# A nanobody against a helical face of PTS subunit IIA

A lone tyrosine stood among the leucines, isoleucines and charged side chains of a mostly helical site on the lactose/cellobiose PTS transporter subunit IIA of Bombilactobacillus mellis. This site was the target for a nanobody, altered one residue at a time. All structures and binding outcomes here were predicted by computation, and none was measured.

Target sequence: MDNKLITETAMKIIVHAGNARSLFHEIVKNNKQMDQELIINKIKEAEDELLKAHNIQTKLLQTEANGDKIVMTLLLSHAQDTLTEATMEEYVTKLFFNNREKIQ

Starting nanobody: QVQLQESGGGLVQAGGSLRLSCAASGSTFRYFVLGWYRQAPGKEREFVAGIRSAGDTKYADSVKGRFTISRDNAKNTVYLQMNSLKPEDTAVYYCAVALRVVAIFVNTGTDGIDYWGQGTQVTVSS

Backbone model:
Amino acid sequence: MDNKLITETAMKIIVHAGNARSLFHEIVKNNKQMDQELIINKIKEAEDELLKAHNIQTKLLQTEANGDKIVMTLLLSHAQDTLTEATMEEYVTKLFFNNREKIQ
Amino acid sequence: QVQLQESGGGLVQAGGSLRLSCAASGSTFRYFVLGWYRQAPGKEREFVAGIRSAGDTKYADSVKGRFTISRDNAKNTVYLQMNSLKPEDTAVYYCAVALRVVAIFVNTGTDGIDYWGQGTQVTVSS
Repeated sequence: MDNKLITETAMKIIVHAGNARSLFHEIVKNNKQMDQELIINKIKEAEDELLKAHNIQTKLLQTEANGDKIVMTLLLSHAQDTLTEATMEEYVTKLFFNNREKIQ
Repeated sequence: QVQLQESGGGLVQAGGSLRLSCAASGSTFRYFVLGWYRQAPGKEREFVAGIRSAGDTKYADSVKGRFTISRDNAKNTVYLQMNSLKPEDTAVYYCAVALRVVAIFVNTGTDGIDYWGQGTQVTVSS
């Protein structure tokens, strides 16, 4: 996999993971001004973005597992970190709503 | 803490049908990813089906076209309709809940599952 393709792949992961993070952040910050249907729709949008990012990551892992060499770059490493952060924010957001419903 | 209770398992002839249910006590699941896993004797727990809050579904290849997952958010219940059952479907079936969509929908292993039910036995005789 050449360096241009690695860079483009990393940027796609960053964009999709970043979009998901922005949606989860908006939900956590502004949920009191949102009705439940709006919250569900934004969670759906964030999940769609996360699935896109994870599918790209999975394809990279499959490419390497099949014997094709992938050179790790700083940008690709940052892409993996961004995706991990987005996944953690998803976890925290959903746990927040689960605990909130129990406490009411 | 989410508590999950499966029901609907039992003994059935090959070609028959069963419907599994998994109910959650005292909580809502509308934001969660829900799934069914199964474990045959001497084997690892394996993915069967998943459903996310948006209603999108995913199936293991071995059950696609025969099994249908569905959810009822008002009852906090997930269902697994199992048709055209085979002896190979014999296993303990577990309800699973994940907070993160990557669990179940990308990584079908067990590491990302946040809550498990106790399991219900399904036995398919020839």

Numbering runs sequentially along each chain, without an antibody scheme. The starting model placed the binder's CDR1 near target I40, F97 and N98, and CDR2 near K44, E47 and D48. CDR3 reached from the target's tyrosine, Y91, across to H54. Each mutant was compared with the working design, the best one up to that point.

## R30K

With R30K in CDR1, the binder was predicted to outbind the starting design. Lysine kept arginine's hydrogen bond to target Q36 and its contacts with Q36 and I40, but lost the salt bridge to E101. Binder Y31 gained a contact with target I39, so the slimmer side chain may have let its neighbor settle. The change was carried forward.

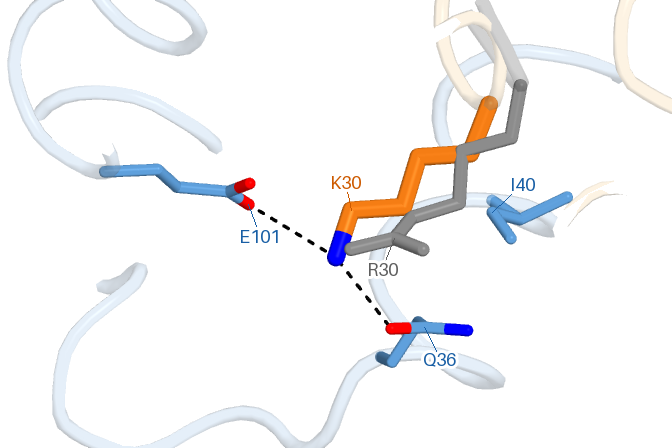
R30K beside target Q36, I40 and E101, with the old side chain gray, the new one orange and target residues blue. The close-ups each come from a single predicted structure, whose polar contacts are dashed; the text counts only contacts that most of the models share.

## F29L

In the F29L mutant, the modelled hold on the target was stronger. Neither phenylalanine nor leucine at this CDR1 position touched the target consistently, so the contacts did not explain the gain, though an effect on loop shape was possible. L29 joined K30 in the working design.

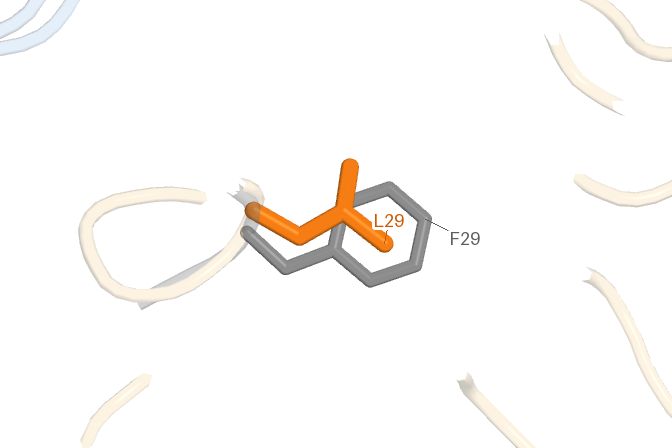
F29L, with no target residue close enough to be drawn.

## K30R

Restoring arginine with K30R was expected to leave affinity intact. In the working design, lysine now formed a salt bridge to target E101 as well as a hydrogen bond to Q36. Arginine made both and also touched I40. With L29 present, the two basic residues seemed interchangeable, and K30 stayed.

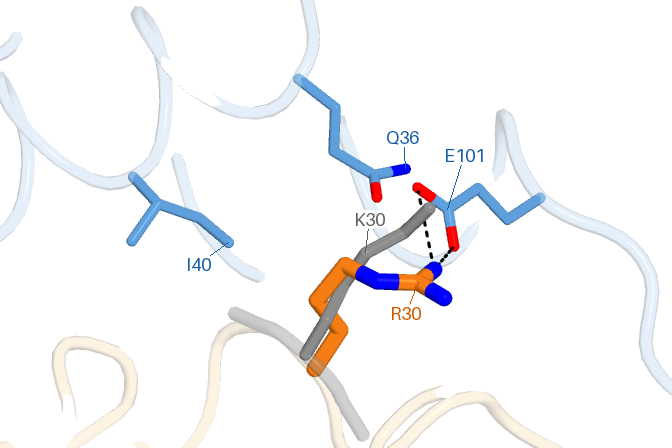
K30R with target Q36, I40 and E101.

## V106R

Carrying V106R in CDR3, the binder was predicted to track the working design closely. Valine had rested against target H54, whereas arginine lay against N55. Binder F105 gained a contact with target L51, and V101 lost one with L50. These shifts may have offset each other, and valine was retained.

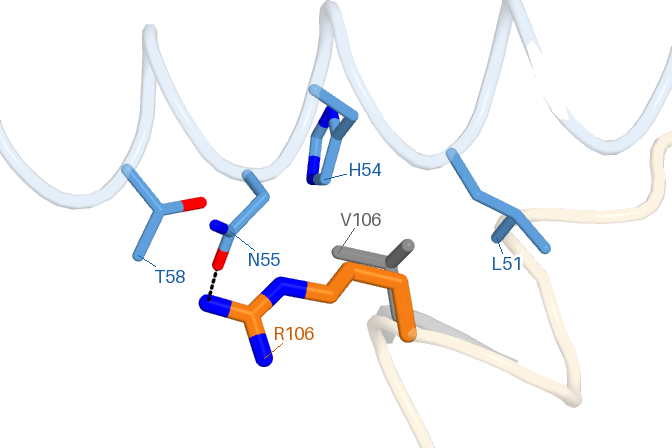
V106R with target L51, H54, N55 and T58.

## S53Q

In the S53Q mutant, the computed grip was weaker. This CDR2 serine had only grazed target I40, I43 and E47. Glutamine reached I43 and hydrogen-bonded to the backbone of I40. Binder Y31 gained a hydrogen bond to target Q36 but lost I39 and I40, and K30 no longer leaned on Q36. The longer side chain probably crowded CDR1, and it was not kept.

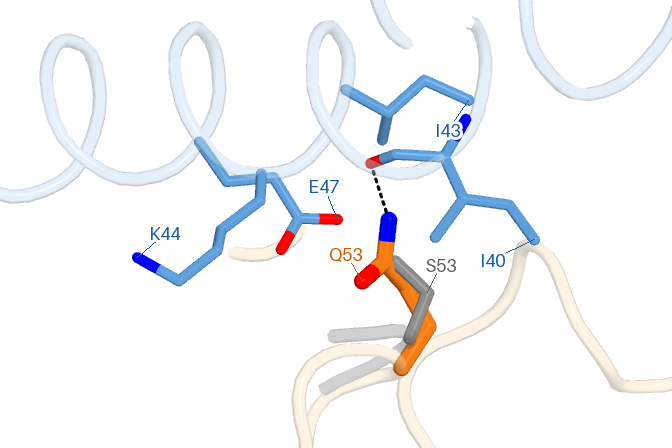
S53Q with target I40, I43, K44 and E47.

## F32Y

F32Y in CDR1 was expected to preserve affinity. Phenylalanine had lain against target K94 and N98, while tyrosine kept the N98 contact and added a hydrogen bond to it. Binder S27 lost its own bond to N98, and Y31 gave up target I39 while gaining Q36 and K94. The exchange appeared even, so F32 stayed.

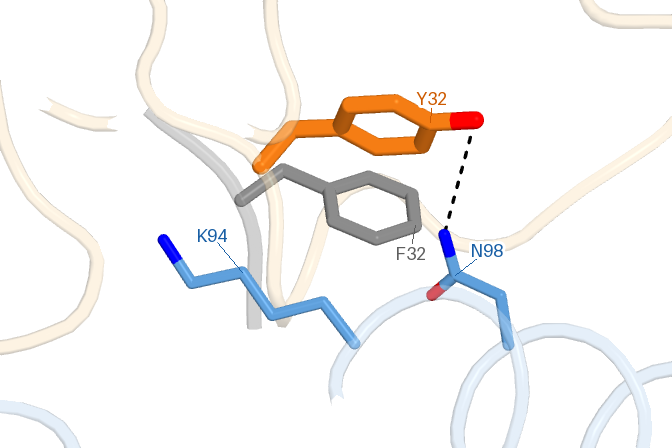
F32Y with target K94 and N98.

## V102T

With V102T in CDR3, the binder was predicted to underperform the working design. Both residues touched target H54, so the contacts alone gave no explanation. Threonine replaces one of valine's methyl groups with a hydroxyl, which may have been costly to shield from water without a hydrogen-bond partner. The change was dropped.

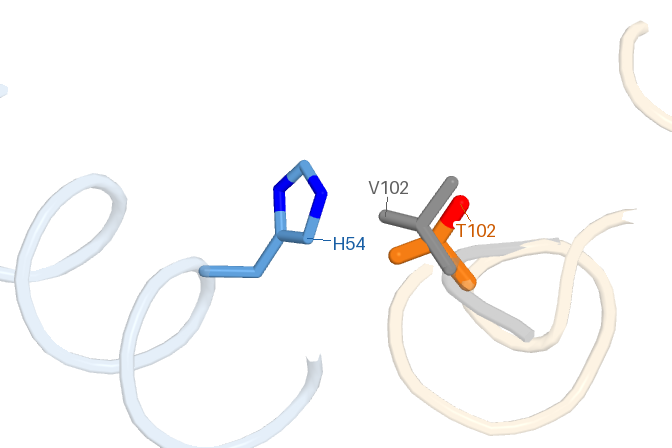
V102T with target H54.

## S53T

In the S53T mutant, the modelled hold was essentially unchanged. Threonine turned serine's glancing approach into contacts with target I40 and I43 and a hydrogen bond to E47, while binder F32 lost touch with target K94. There seemed to be room for an extra methyl group, though not for glutamine. Serine remained.

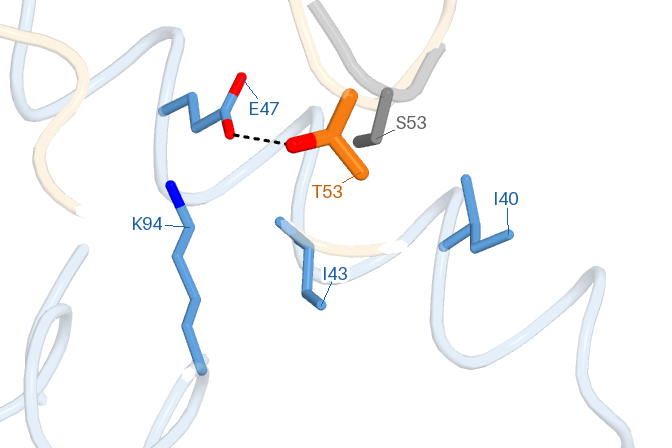
S53T with target I40, I43, E47 and K94.

## S27N

S27N in CDR1 was expected to have little effect on affinity. Serine had hydrogen-bonded to target N98, and asparagine made no lasting contact. That bond was apparently dispensable, as solvent-exposed hydrogen bonds often are. The working design kept S27.

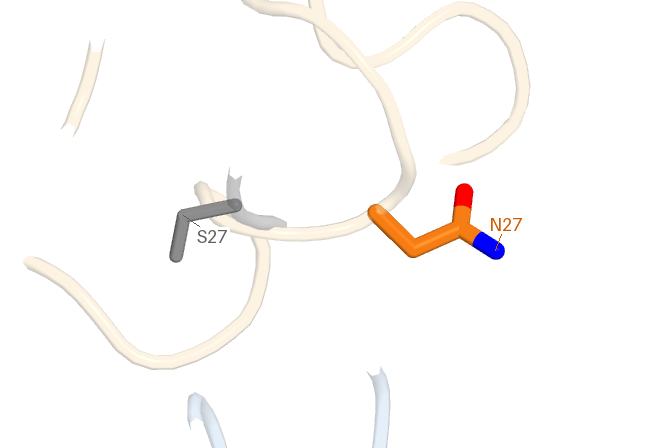
S27N, with the old binder laid onto the new pose and no target residue near enough to draw.

## R52Y

With R52Y in CDR2, predicted binding fell below that of the working design. Arginine had formed salt bridges to target E47 and D48, touched L51 and hydrogen-bonded to the backbone of K44, despite that residue's like charge. Tyrosine merely lay against E47 and L51. Neighboring contacts shifted too, but the likeliest cost was leaving the acidic pair without its positive partner. Arginine was retained.

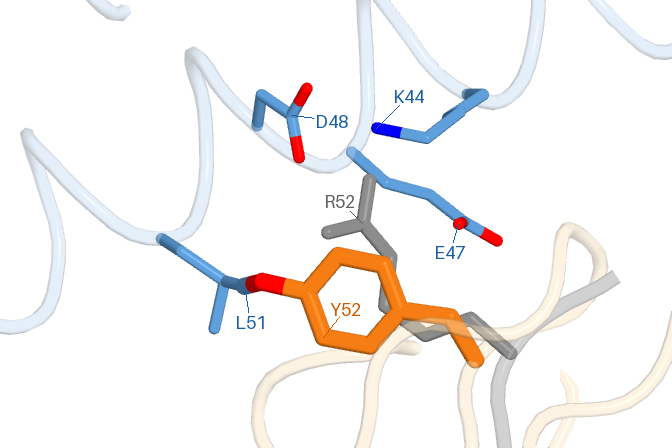
R52Y with target K44, E47, D48 and L51.

## D114M

In the D114M mutant, the computed hold was looser. This CDR3 aspartate had only brushed target Y91, and methionine did no more than brush Y91 and L95. Binder T28 gained target I103, but R100 lost its contact with Y91. Aspartate may have helped to position that arginine, and it stayed.

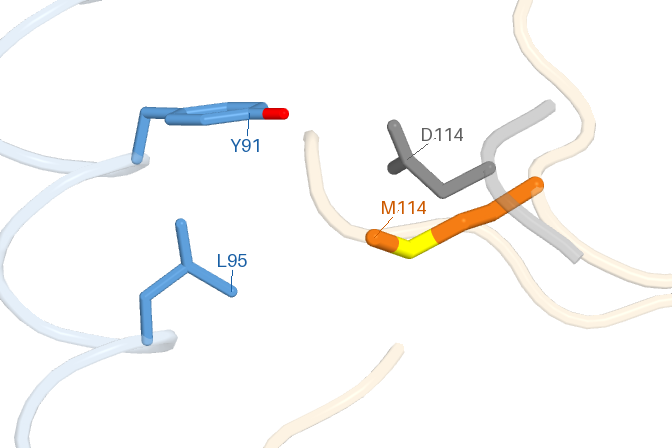
D114M with target Y91 and L95.

## V102Y

V102Y was expected to leave affinity about where it was. Tyrosine lay against target H54, as valine had. Together with the threonine result, this suggested that a nonpolar surface facing the histidine mattered more than size, since tyrosine carries its hydroxyl at the far end of a ring. The change was not adopted.

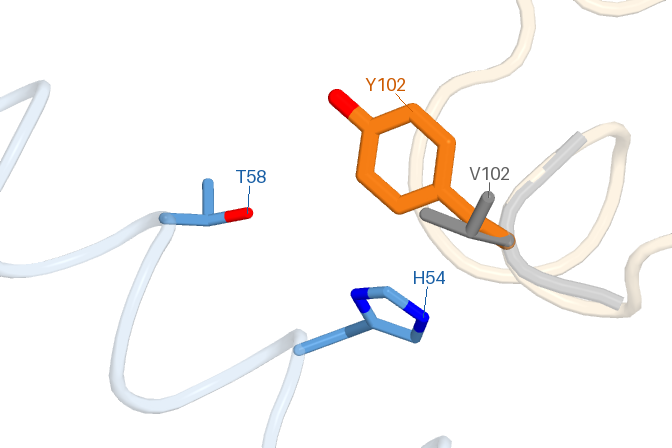
V102Y with target H54 and T58.

## F32H

With F32H, the binder was predicted to fall far short of the working design. Histidine gave up phenylalanine's contact with target K94 and scarcely reached N98. Binder Y31 lost target I39, K30 eased away from Q36, and R52 lost its bond to the K44 backbone. New contacts by binder Y31 and V101 evidently did not compensate. The ring may have taken up space without engaging N98, and it was rejected.

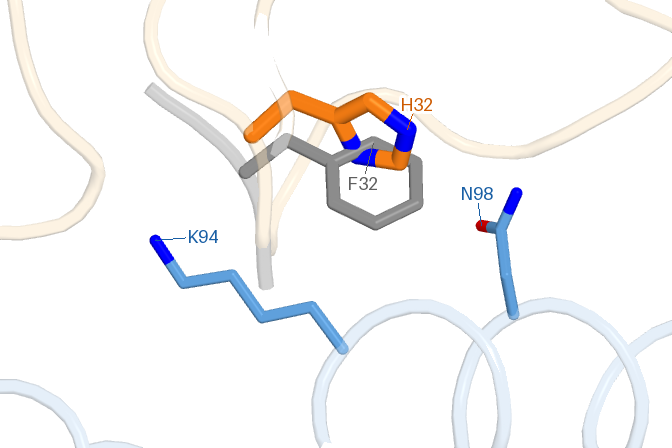
F32H with target K94 and N98.

## K30G

In the K30G mutant, the modelled hold was about the same. Glycine lost lysine's links to target Q36 and E101 and only skimmed I40. Elsewhere, binder Y31 shifted its packing from E101 to Q36, while S53 and Y115 gained hydrogen bonds to target E47 and N98, respectively. A basic side chain thus seemed optional here, although K30 was kept.

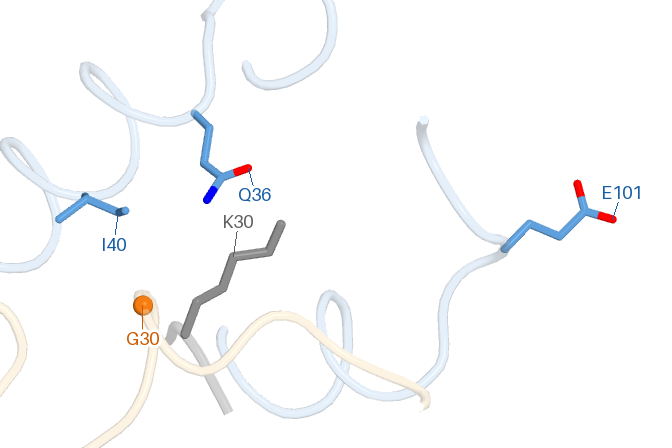
K30G with target Q36, I40 and E101.

## G26S

G26S in CDR1 was expected to leave affinity intact. Glycine had hovered near target K102 and I103, whereas serine hydrogen-bonded to E101. Binder S27 also bonded to E101, and T28 took over its bond to N98, but K30 and Y31 lost their polar links to E101. Partners were apparently swapped without net benefit, and glycine stayed.

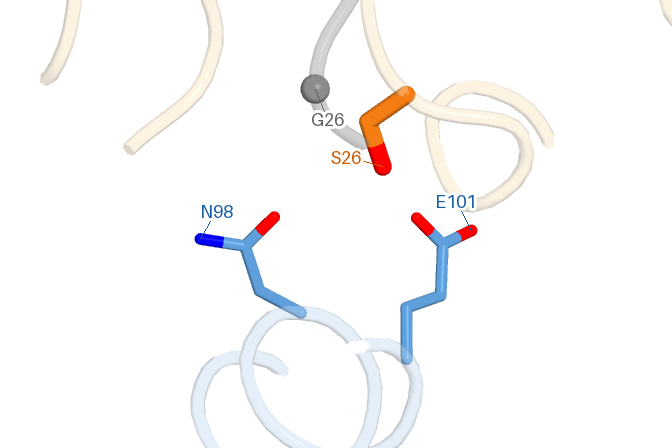
G26S with target N98 and E101, the old binder laid onto the new pose.

## L99R

With L99R in CDR3, the binder was predicted to underperform the working design by a wide margin. Leucine had nestled against target Y91, K94 and L95, with a backbone hydrogen bond to K94. The mutant could not be placed reliably, so its contacts were unknown. A positive charge probably suited neither this greasy patch nor the adjacent lysine. Leucine was retained.

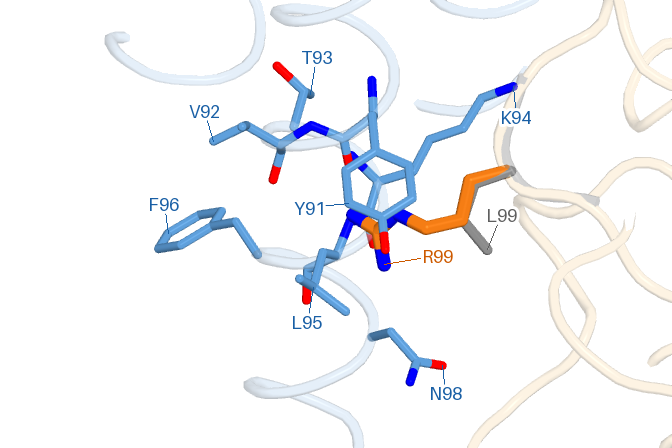
L99R laid onto the earlier design's pose, with target residues including Y91, K94 and L95.

## F32S

In the F32S mutant, the computed hold was stronger. Serine gave up the ring's contacts with target K94 and N98 and hydrogen-bonded to N98, which binder S27 released. Binder T28 gained a backbone-to-backbone hydrogen bond with target E101. Tyrosine had also bonded to N98 without benefit, so serine's small size probably mattered, perhaps by letting CDR1 sit closer. The change entered the working design.

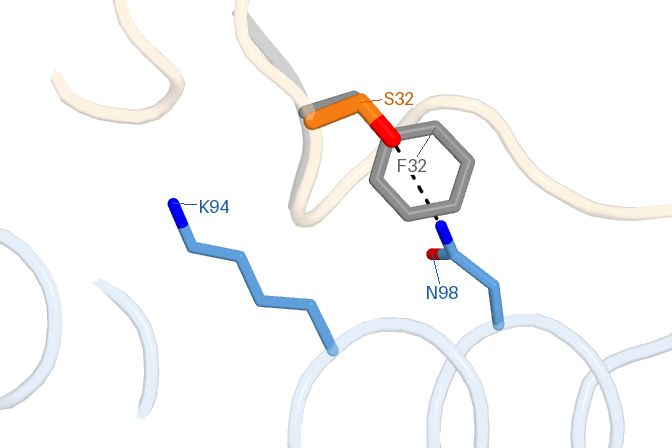
F32S with target K94 and N98.

## R100G

R100G in CDR3 was expected to lower affinity. Arginine had stretched along target T87, E90 and Y91, whereas glycine only just reached E90. The loss of that contact surface was the likely cause, possibly compounded by a more flexible loop. R100 stayed.

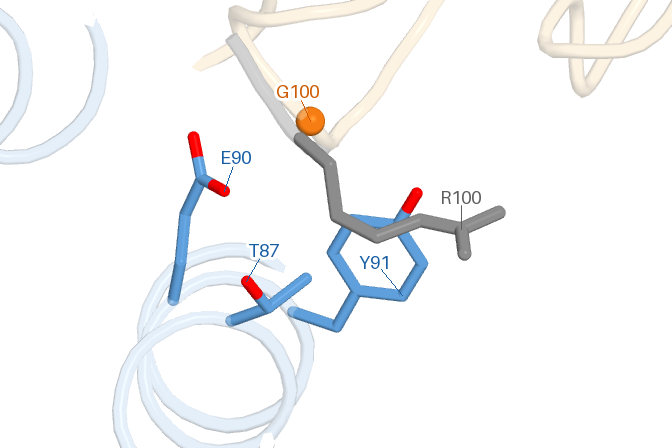
R100G with target T87, E90 and Y91.

## What the target wanted

The best design combined F29L, R30K and F32S, all in CDR1. It was predicted to bind far better than the starting nanobody, and its interface was modelled with confidence.

Final sequence: QVQLQESGGGLVQAGGSLRLSCAASGSTLKYSVLGWYRQAPGKEREFVAGIRSAGDTKYADSVKGRFTISRDNAKNTVYLQMNSLKPEDTAVYYCAVALRVVAIFVNTGTDGIDYWGQGTQVTVSS

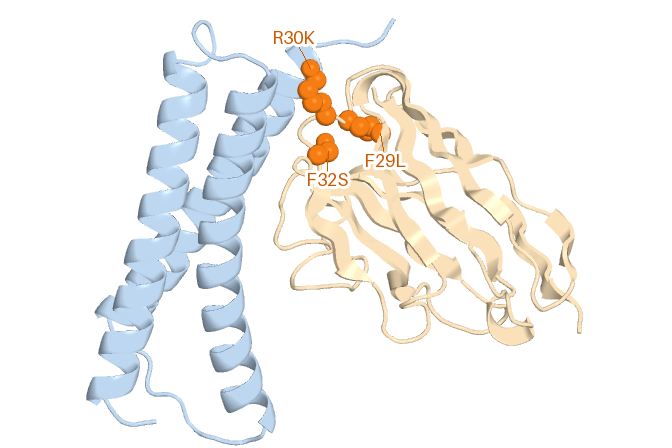
The final complex, with the target pale blue, the binder pale orange and side chains that differ from the start as orange spheres.

In CDR3, the predictions favored nonpolar L99 against target Y91, K94 and L95, and the long side chain of R100 along T87, E90 and Y91. At binder position 102, valine or tyrosine suited target H54. In CDR2, they favored positively charged R52 opposite target E47 and D48, with a small residue at position 53.

In CDR1, they favored leucine at position 29 and a small hydrogen-bonding serine at position 32, facing target N98. Binder Y31 lay among target I39, I40, I43 and F97, and V101 against L50 and L51, but neither was varied. Binder positions 26, 27, 30 and 106 tolerated the alternatives tried on the later working design.

The changes to avoid, according to the predictions, were above all arginine at binder position 99 and histidine at 32, followed by tyrosine at 52, glutamine at 53, glycine at 100, threonine at 102 and methionine at 114.